Designing a minibinder for a nuclear transport factor 2 family protein

The target is a nuclear transport factor 2 family protein from Hyphomicrobiales.

Target sequence, which may be a single domain of the protein: MPMFEDQIWRSEERLWLEGPAAYGELLHELCVMVFPAPVGILQGDAIIESLRGVPRWQGVTMTDKLLREPNSDTAMLAYKAEGRRQGSPPYHAYCSSSYVRRGDRWQMTHHQQTPAG

Starting binder sequence: MTRKEELIEKIREVAKALGMEEEFEKNEEKLKKFSVEDLENILLFVRGGMNLDVVVEIFEKAKQ

Co-folded model of the target and the binder:
């Protein structure tokens, strides 16, 4: 089961670095994302629309990583992110995500960011 | 320069760096109507990877 943990963390990284290009593969169709008010809860096409035309992260560092598996088909992540891209200061956030297993794939069902400056 | 003007200029700089200068120009007059607190948060969301048009629309709707 360690390979599933690595796969899940790799999926999280891909969502940062590839953005919407990876969503068809990695997001569950019922995925919700939560941000501070007033952005709040995003789902469906609103997730993709929120990122329209924005450059991808060129690098991400995830620290304070924690993964929990309530059962063999679910996982929850928590971590601190530092997102980096040319032309902008580093972005920091505390994040959490959840994934469910669907066959041989893991898909994100929930993601949240608490910006930290 | 006022704090508000400083924040709007920072939003313009990040929008330009991220290829959203047209979105900034379209929203510039709207940005002038937000509070300092709202502008600080708009800047944070845009730096965090959200589209400027989308962020401004959300913040405008929240004022209603």
């Amino acid at each position: 089961m360690p390979m599933f943990e690595d796969q899940i963390w790799r999926s999280e990284e891909r969502l940062w670095l590839e953005g919407p290009a990876a969503y068809g593969e990695l997001l569950h169709e019922l995925c919700v994302m939560v941000f501070p008010a007033p952005v709040g809860i995003l789902q469906g096409d609103a997730i993709i629309e929120s990122l329209r035309g924005v450059p991808r992260w060129q690098g991400v560092t995830m620290t304070d990583k924690l993964l929990r598996e309530p059962n063999s088909d679910t996982a929850m992540l928590a971590y601190k992110a530092e997102g980096r891209r040319q032309g902008s200061p580093p972005y920091h956030a505390y994040c959490s995500s959840s994934y469910v297993r669907r066959g041989d794939r893991w898909q994100m069902t929930h993601h949240q960011q608490t910006p930290a400056g | 320069m006022t704090r508000k003007e400083e924040l709007i200029e920072k939003i313009r700089e990040v929008a330009k760096a991220l290829g959203m200068e047209e979105e900034f120009e379209k929203n510039e007059e709207k940005l002038k109507k937000f509070s300092v607190e709202d502008l600080e948060n708009i800047l944070l969301f845009v730096r965090g990877g959200m589209n400027l048009d989308v962020v401004v629309e959300i913040f405008e709707k929240a004022k209603q």

All structures and binding changes described here are computational predictions, not experimental observations.

The first mutant swaps F to L at position 59, in helix 4 of the binder, and the predicted effect is negative. In the starting design, which serves as the initial baseline, F59 packs against P38 in a target loop. The mutant cannot be placed on the target with confidence, so its contacts are unknown. Aromatic rings stack well against proline, and the smaller, branched leucine may be a poor substitute for that flat surface. The baseline keeps F59.

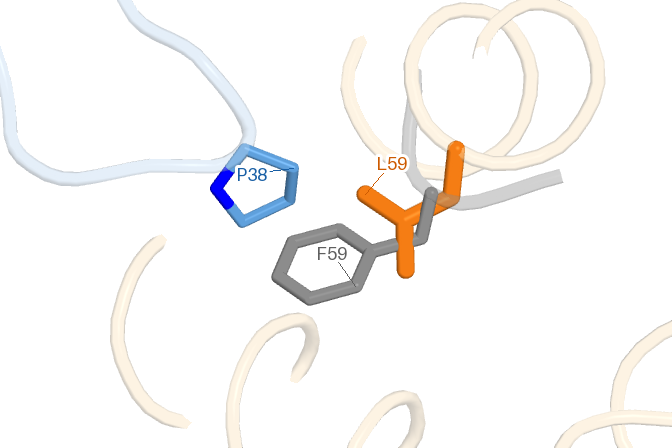
F to L at position 59 beside target P38, with the old side chain in gray, the new one in orange and target residues in blue. Here and below, any dashes link polar atoms that lie close in one sampled model; a bond that most other predictions lack is treated as absent in the text.

Swapping L to M at position 44, in helix 3, is predicted to boost binding. Both side chains rest on P115, in a target strand. Nearby, binder M50 picks up a contact with target F35 and gives up the one with target S50. Methionine is longer and more flexible than leucine, so it may settle more comfortably against the proline, and the move of M50 toward a hydrophobic partner could also help. This mutant becomes the baseline.

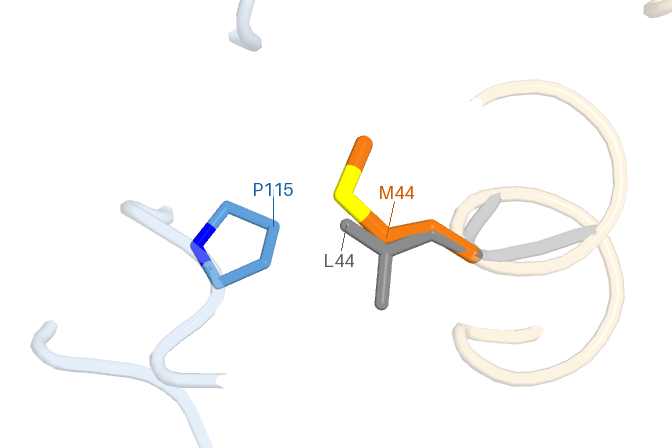
L to M at position 44, shown with target P115.

The next mutant changes F to R at position 45, also in helix 3, and the predicted effect is strongly negative. In the baseline, F45 lies against target P36 and V39, part of a hydrophobic stretch of loop. With arginine there, the prediction yields no reliable arrangement of the complex. The likely cause is the loss of a broad ring that covers this nonpolar patch, perhaps made worse by putting a charge in its place. F45 is retained.

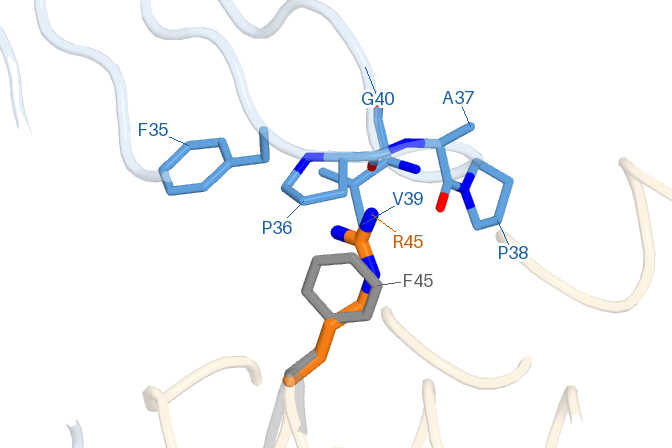
F to R at position 45, with the mutant overlaid on the baseline's pose next to target residues F35 through G40.

In helix 1, L to D at position 18 is predicted to boost binding substantially. The leucine packs against target P55 and R85. The aspartate still touches P55 but now forms a salt bridge with R85, and binder M20 comes into contact with target V54. A leucine can only lean on an arginine, whereas a carboxylate complements its positive charge, and this pairing is the most plausible source of the gain. The baseline now carries both D18 and M44.

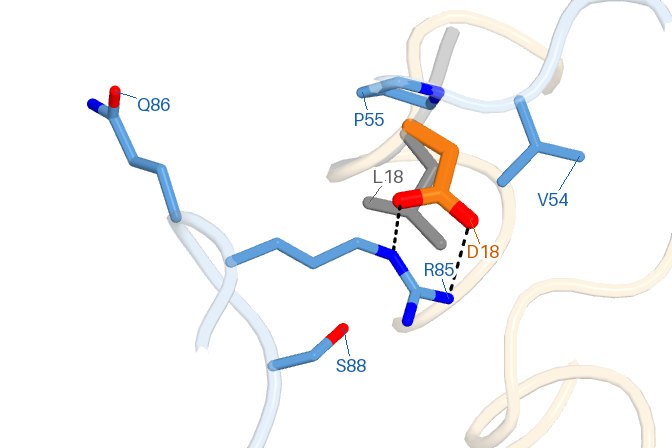
L to D at position 18, surrounded by target V54, P55, R85, Q86 and S88.

A swap of G to E at position 49, in the loop after helix 3, has a strongly negative predicted effect. The glycine only grazes target S50, L51, V54, W57 and R85. The glutamate packs against target L51, V54, R56 and W57, with a salt bridge to R56 and a hydrogen bond to W57. These contacts look attractive and do not account for the result. There may be too little room for a side chain here, or the loop may need a backbone shape that glycine adopts most easily. The swap is not kept.

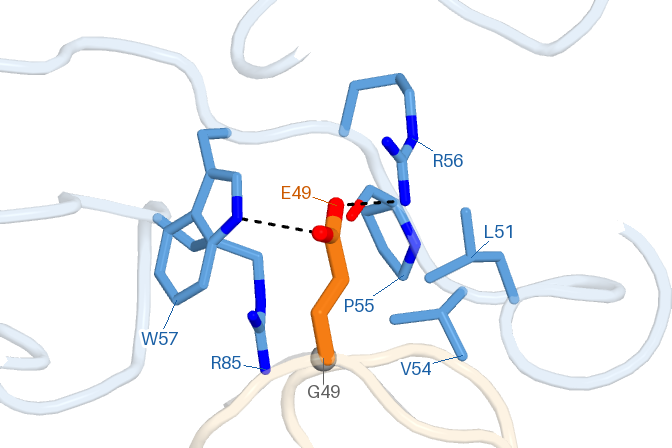
G to E at position 49, among target L51, V54, P55, R56, W57 and R85.

Changing V to H at position 14, in helix 1, is predicted to diminish binding. The valine makes only faint contact with target R85 and S88, while the histidine hydrogen bonds to both. One possibility is that these bonds do not repay the cost of fitting a larger, polar ring where a compact hydrophobic residue sat, one helical turn from D18. The baseline stays with V14.

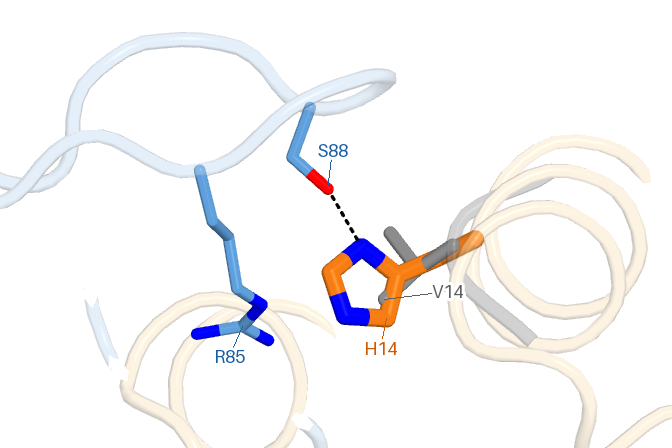
V to H at position 14, with target R85 and S88.

With R to E at position 47, in helix 3, predicted binding is essentially unchanged. Arginine and glutamate make the same backbone hydrogen bond to target R85. Reversing the charge so close to a target arginine might seem useful, but no salt bridge appears, which suggests that this position works through its main chain. The baseline keeps R47.

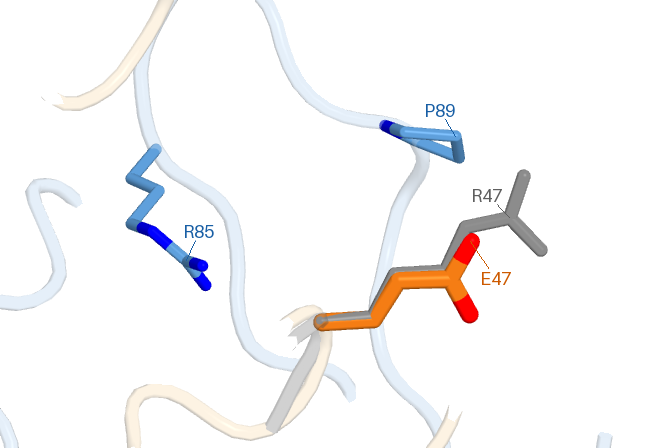
R to E at position 47, near target R85 and P89.

The swap of A to E at position 62, near the end of helix 4, has a neutral predicted effect. Alanine packs on target P38, and so does glutamate. The base of the longer side chain can probably supply the same small contact while its charged tip stays in solvent. With no predicted advantage, the swap is left out.

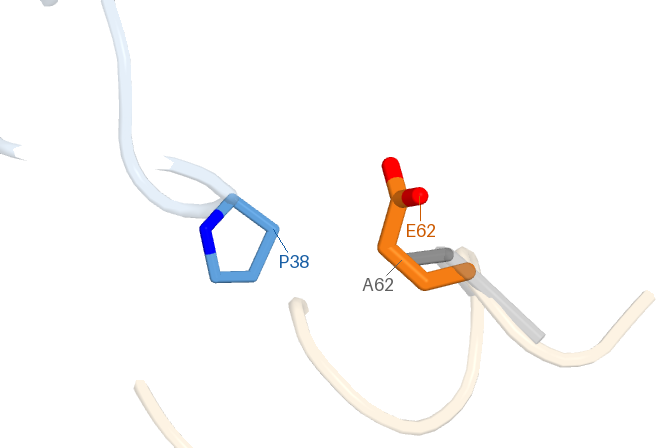
A to E at position 62, next to target P38.

Another mutant in helix 4, F to A at position 59, is predicted to diminish binding. Where the phenylalanine packs on target P38, the alanine hardly reaches it, and binder A62 loses its contact with that proline too. Binder N41 now meets P38, and binder F45 gains contacts with target F35 and A37, but this rearrangement apparently does not make up the loss. Together with the leucine mutant, this points to a need for a large ring against P38. F59 stays.

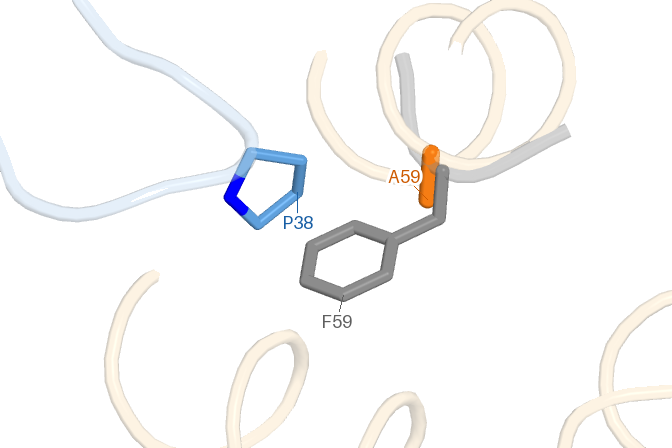
F to A at position 59, shown with target P38.

At the end of helix 3, G to A at position 48 makes no appreciable difference to predicted binding. The glycine lightly brushes target W57, R85 and Y91, and the alanine packs its methyl group on Y91. There seems to be room for this small addition, but little to gain from it. The baseline retains G48.

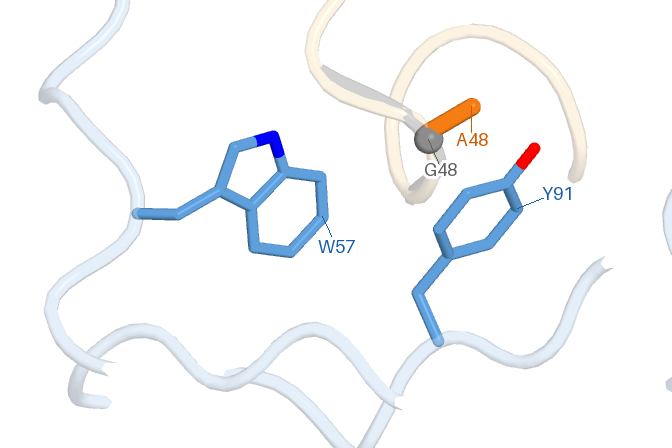
G to A at position 48, with target W57 and Y91.

For V to Y at position 46, in helix 3, the predicted effect is negative. The backbone hydrogen bond to target R85 is present with either residue, and binder R47 gains a contact with target P89, so the interface contacts offer no explanation. The tyrosine ring finds no partner on the target, and its bulk may instead disturb the binder's own packing. V46 remains in place.

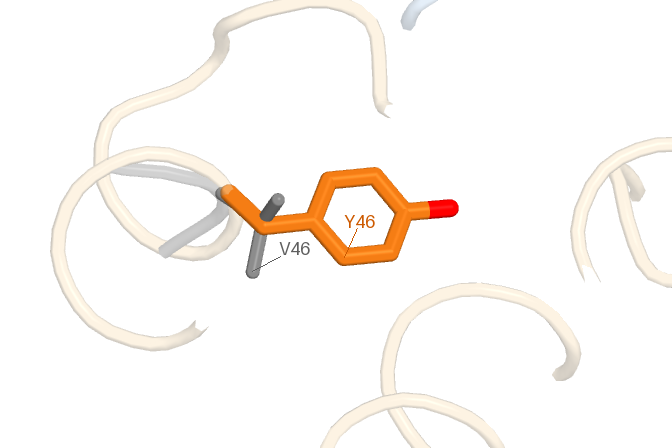
V to Y at position 46, with no target residue close enough to be drawn.

Swapping F to M at position 45 is predicted to diminish binding sharply. Methionine packs on target P36 and V39, the same partners the phenylalanine has. Because this swap adds no charge, it suggests that charge alone is not the trouble with arginine at this position. A thin, flexible chain can reach the right residues and still cover them less well than a rigid ring. The baseline is unchanged.

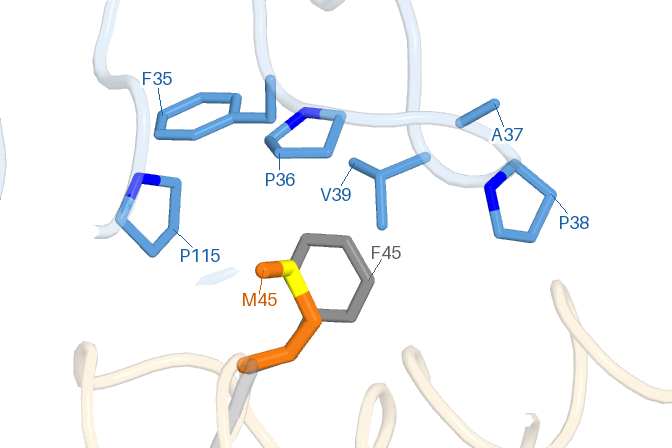
F to M at position 45, facing target residues F35 through V39 and P115.

The mutant with G to Q at position 48 has a strongly negative predicted effect. In place of glycine's faint contacts with target W57, R85 and Y91, glutamine packs on target F35 and Y91 and hydrogen bonds to target Y91 and Q113. Since alanine is tolerated here, the likely problem is size, or the cost of burying a polar amide among aromatic residues. The new hydrogen bonds apparently cannot offset that, and the swap is dropped.

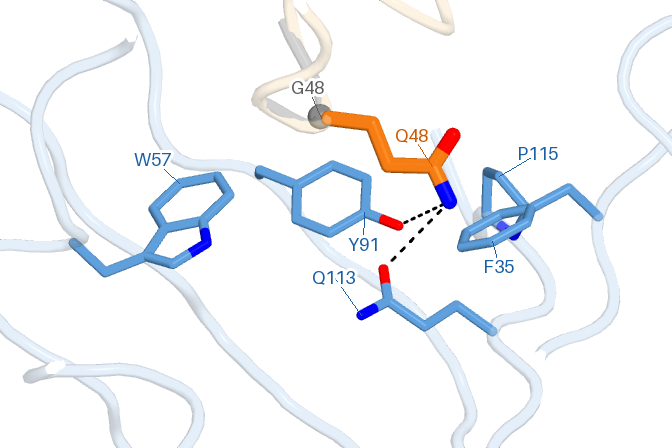
G to Q at position 48, among target F35, W57, Y91, Q113 and P115.

A change of F to V at position 45 is predicted to diminish binding by a large margin. The short valine loses the phenylalanine's contact with target P36 and only skims target V39. Arginine, methionine and valine differ widely in length and polarity, yet all fare much worse in the predictions, so the common cause is probably the missing aromatic ring. F45 is carried forward.

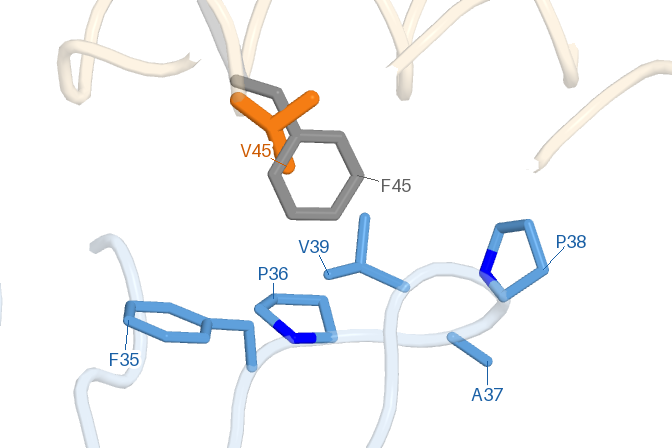
F to V at position 45, beside target residues F35 through V39.

Replacing R with a ring, in the swap R to Y at position 47, leaves predicted binding about where it was. The tyrosine preserves the backbone hydrogen bond to target R85 and adds packing against target P89. Positive, negative and aromatic side chains all perform similarly here, which supports the idea that the main chain provides the useful contact. The baseline keeps its arginine.

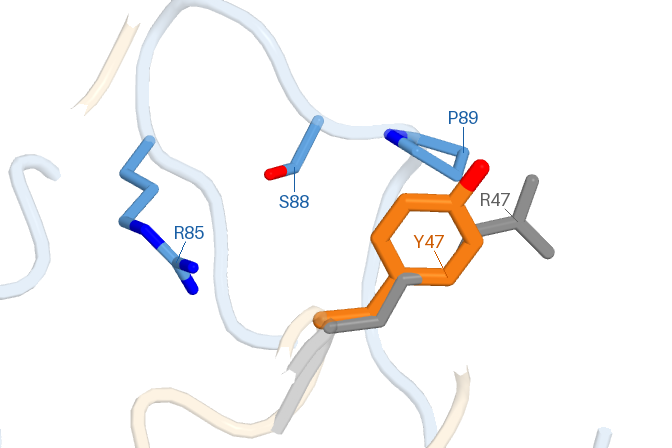
R to Y at position 47, with target R85, S88 and P89.

For G to P at position 49, the predicted effect is strongly negative. The glycine's light contacts with target S50, L51, V54, W57 and R85 give way to proline packing on target F35 and Y91. Binder M50 regains its contact with target S50, while binder V54 loses its contact with target E49. The change of partners suggests that the loop shifts. Proline and glutamate both add bulk and restrict the backbone relative to glycine, and either effect could explain their shared outcome. The swap is not adopted.

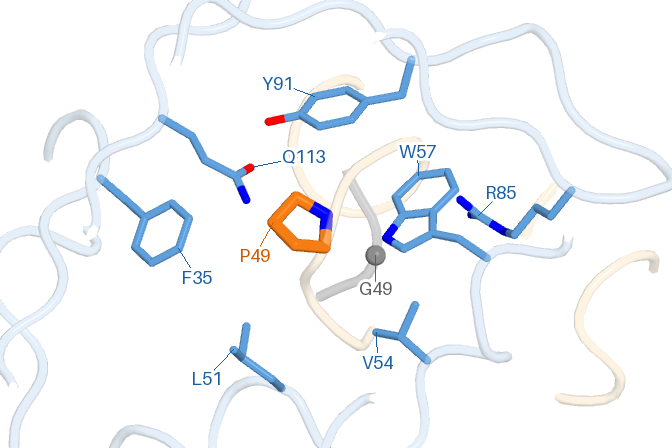
G to P at position 49, surrounded by target F35, L51, V54, W57, R85, Y91 and Q113.

The best design overall combines L to M at position 44 with L to D at position 18. It is predicted to bind far better than the starting design, and its interface is modelled with confidence.

Final binder sequence: MTRKEELIEKIREVAKADGMEEEFEKNEEKLKKFSVEDLENILMFVRGGMNLDVVVEIFEKAKQ

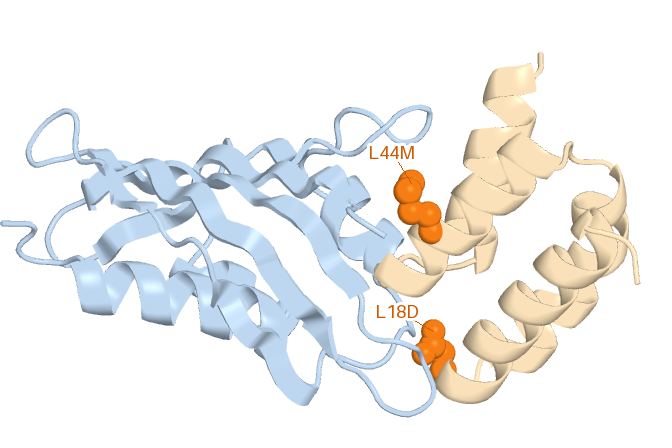
The whole final complex, with the target in pale blue, the binder in pale orange and the side chains that differ from the start as orange spheres.

On the target's hydrophobic loop from F35 to V39, the predictions favor aromatic cover: binder F45 against P36 and V39, and binder F59 against P38. Every non-aromatic replacement tried is unfavorable, especially at position 45. Methionine is preferred to leucine at binder position 44, where it touches target P115 and, in the final model, P36. Binder M50 and I58 add packing on the same loop, while binder N51 hydrogen bonds to the backbone of target S50 and R52, though these positions are untested.

Around target R85, the predictions favor an aspartate at binder position 18 for the salt bridge, alongside backbone hydrogen bonds from binder positions 46 and 47. Position 47 accepts varied side chains, and position 62, over by target P38, accepts alanine or glutamate. Binder positions 14 and 46 do better with valine than with the larger rings tried. Where the binder turns out of helix 3 near target W57 and Y91, the predictions favor glycine or alanine at position 48 and glycine at position 49. Larger residues are best avoided in that turn, even when they appear to offer new hydrogen bonds or a salt bridge.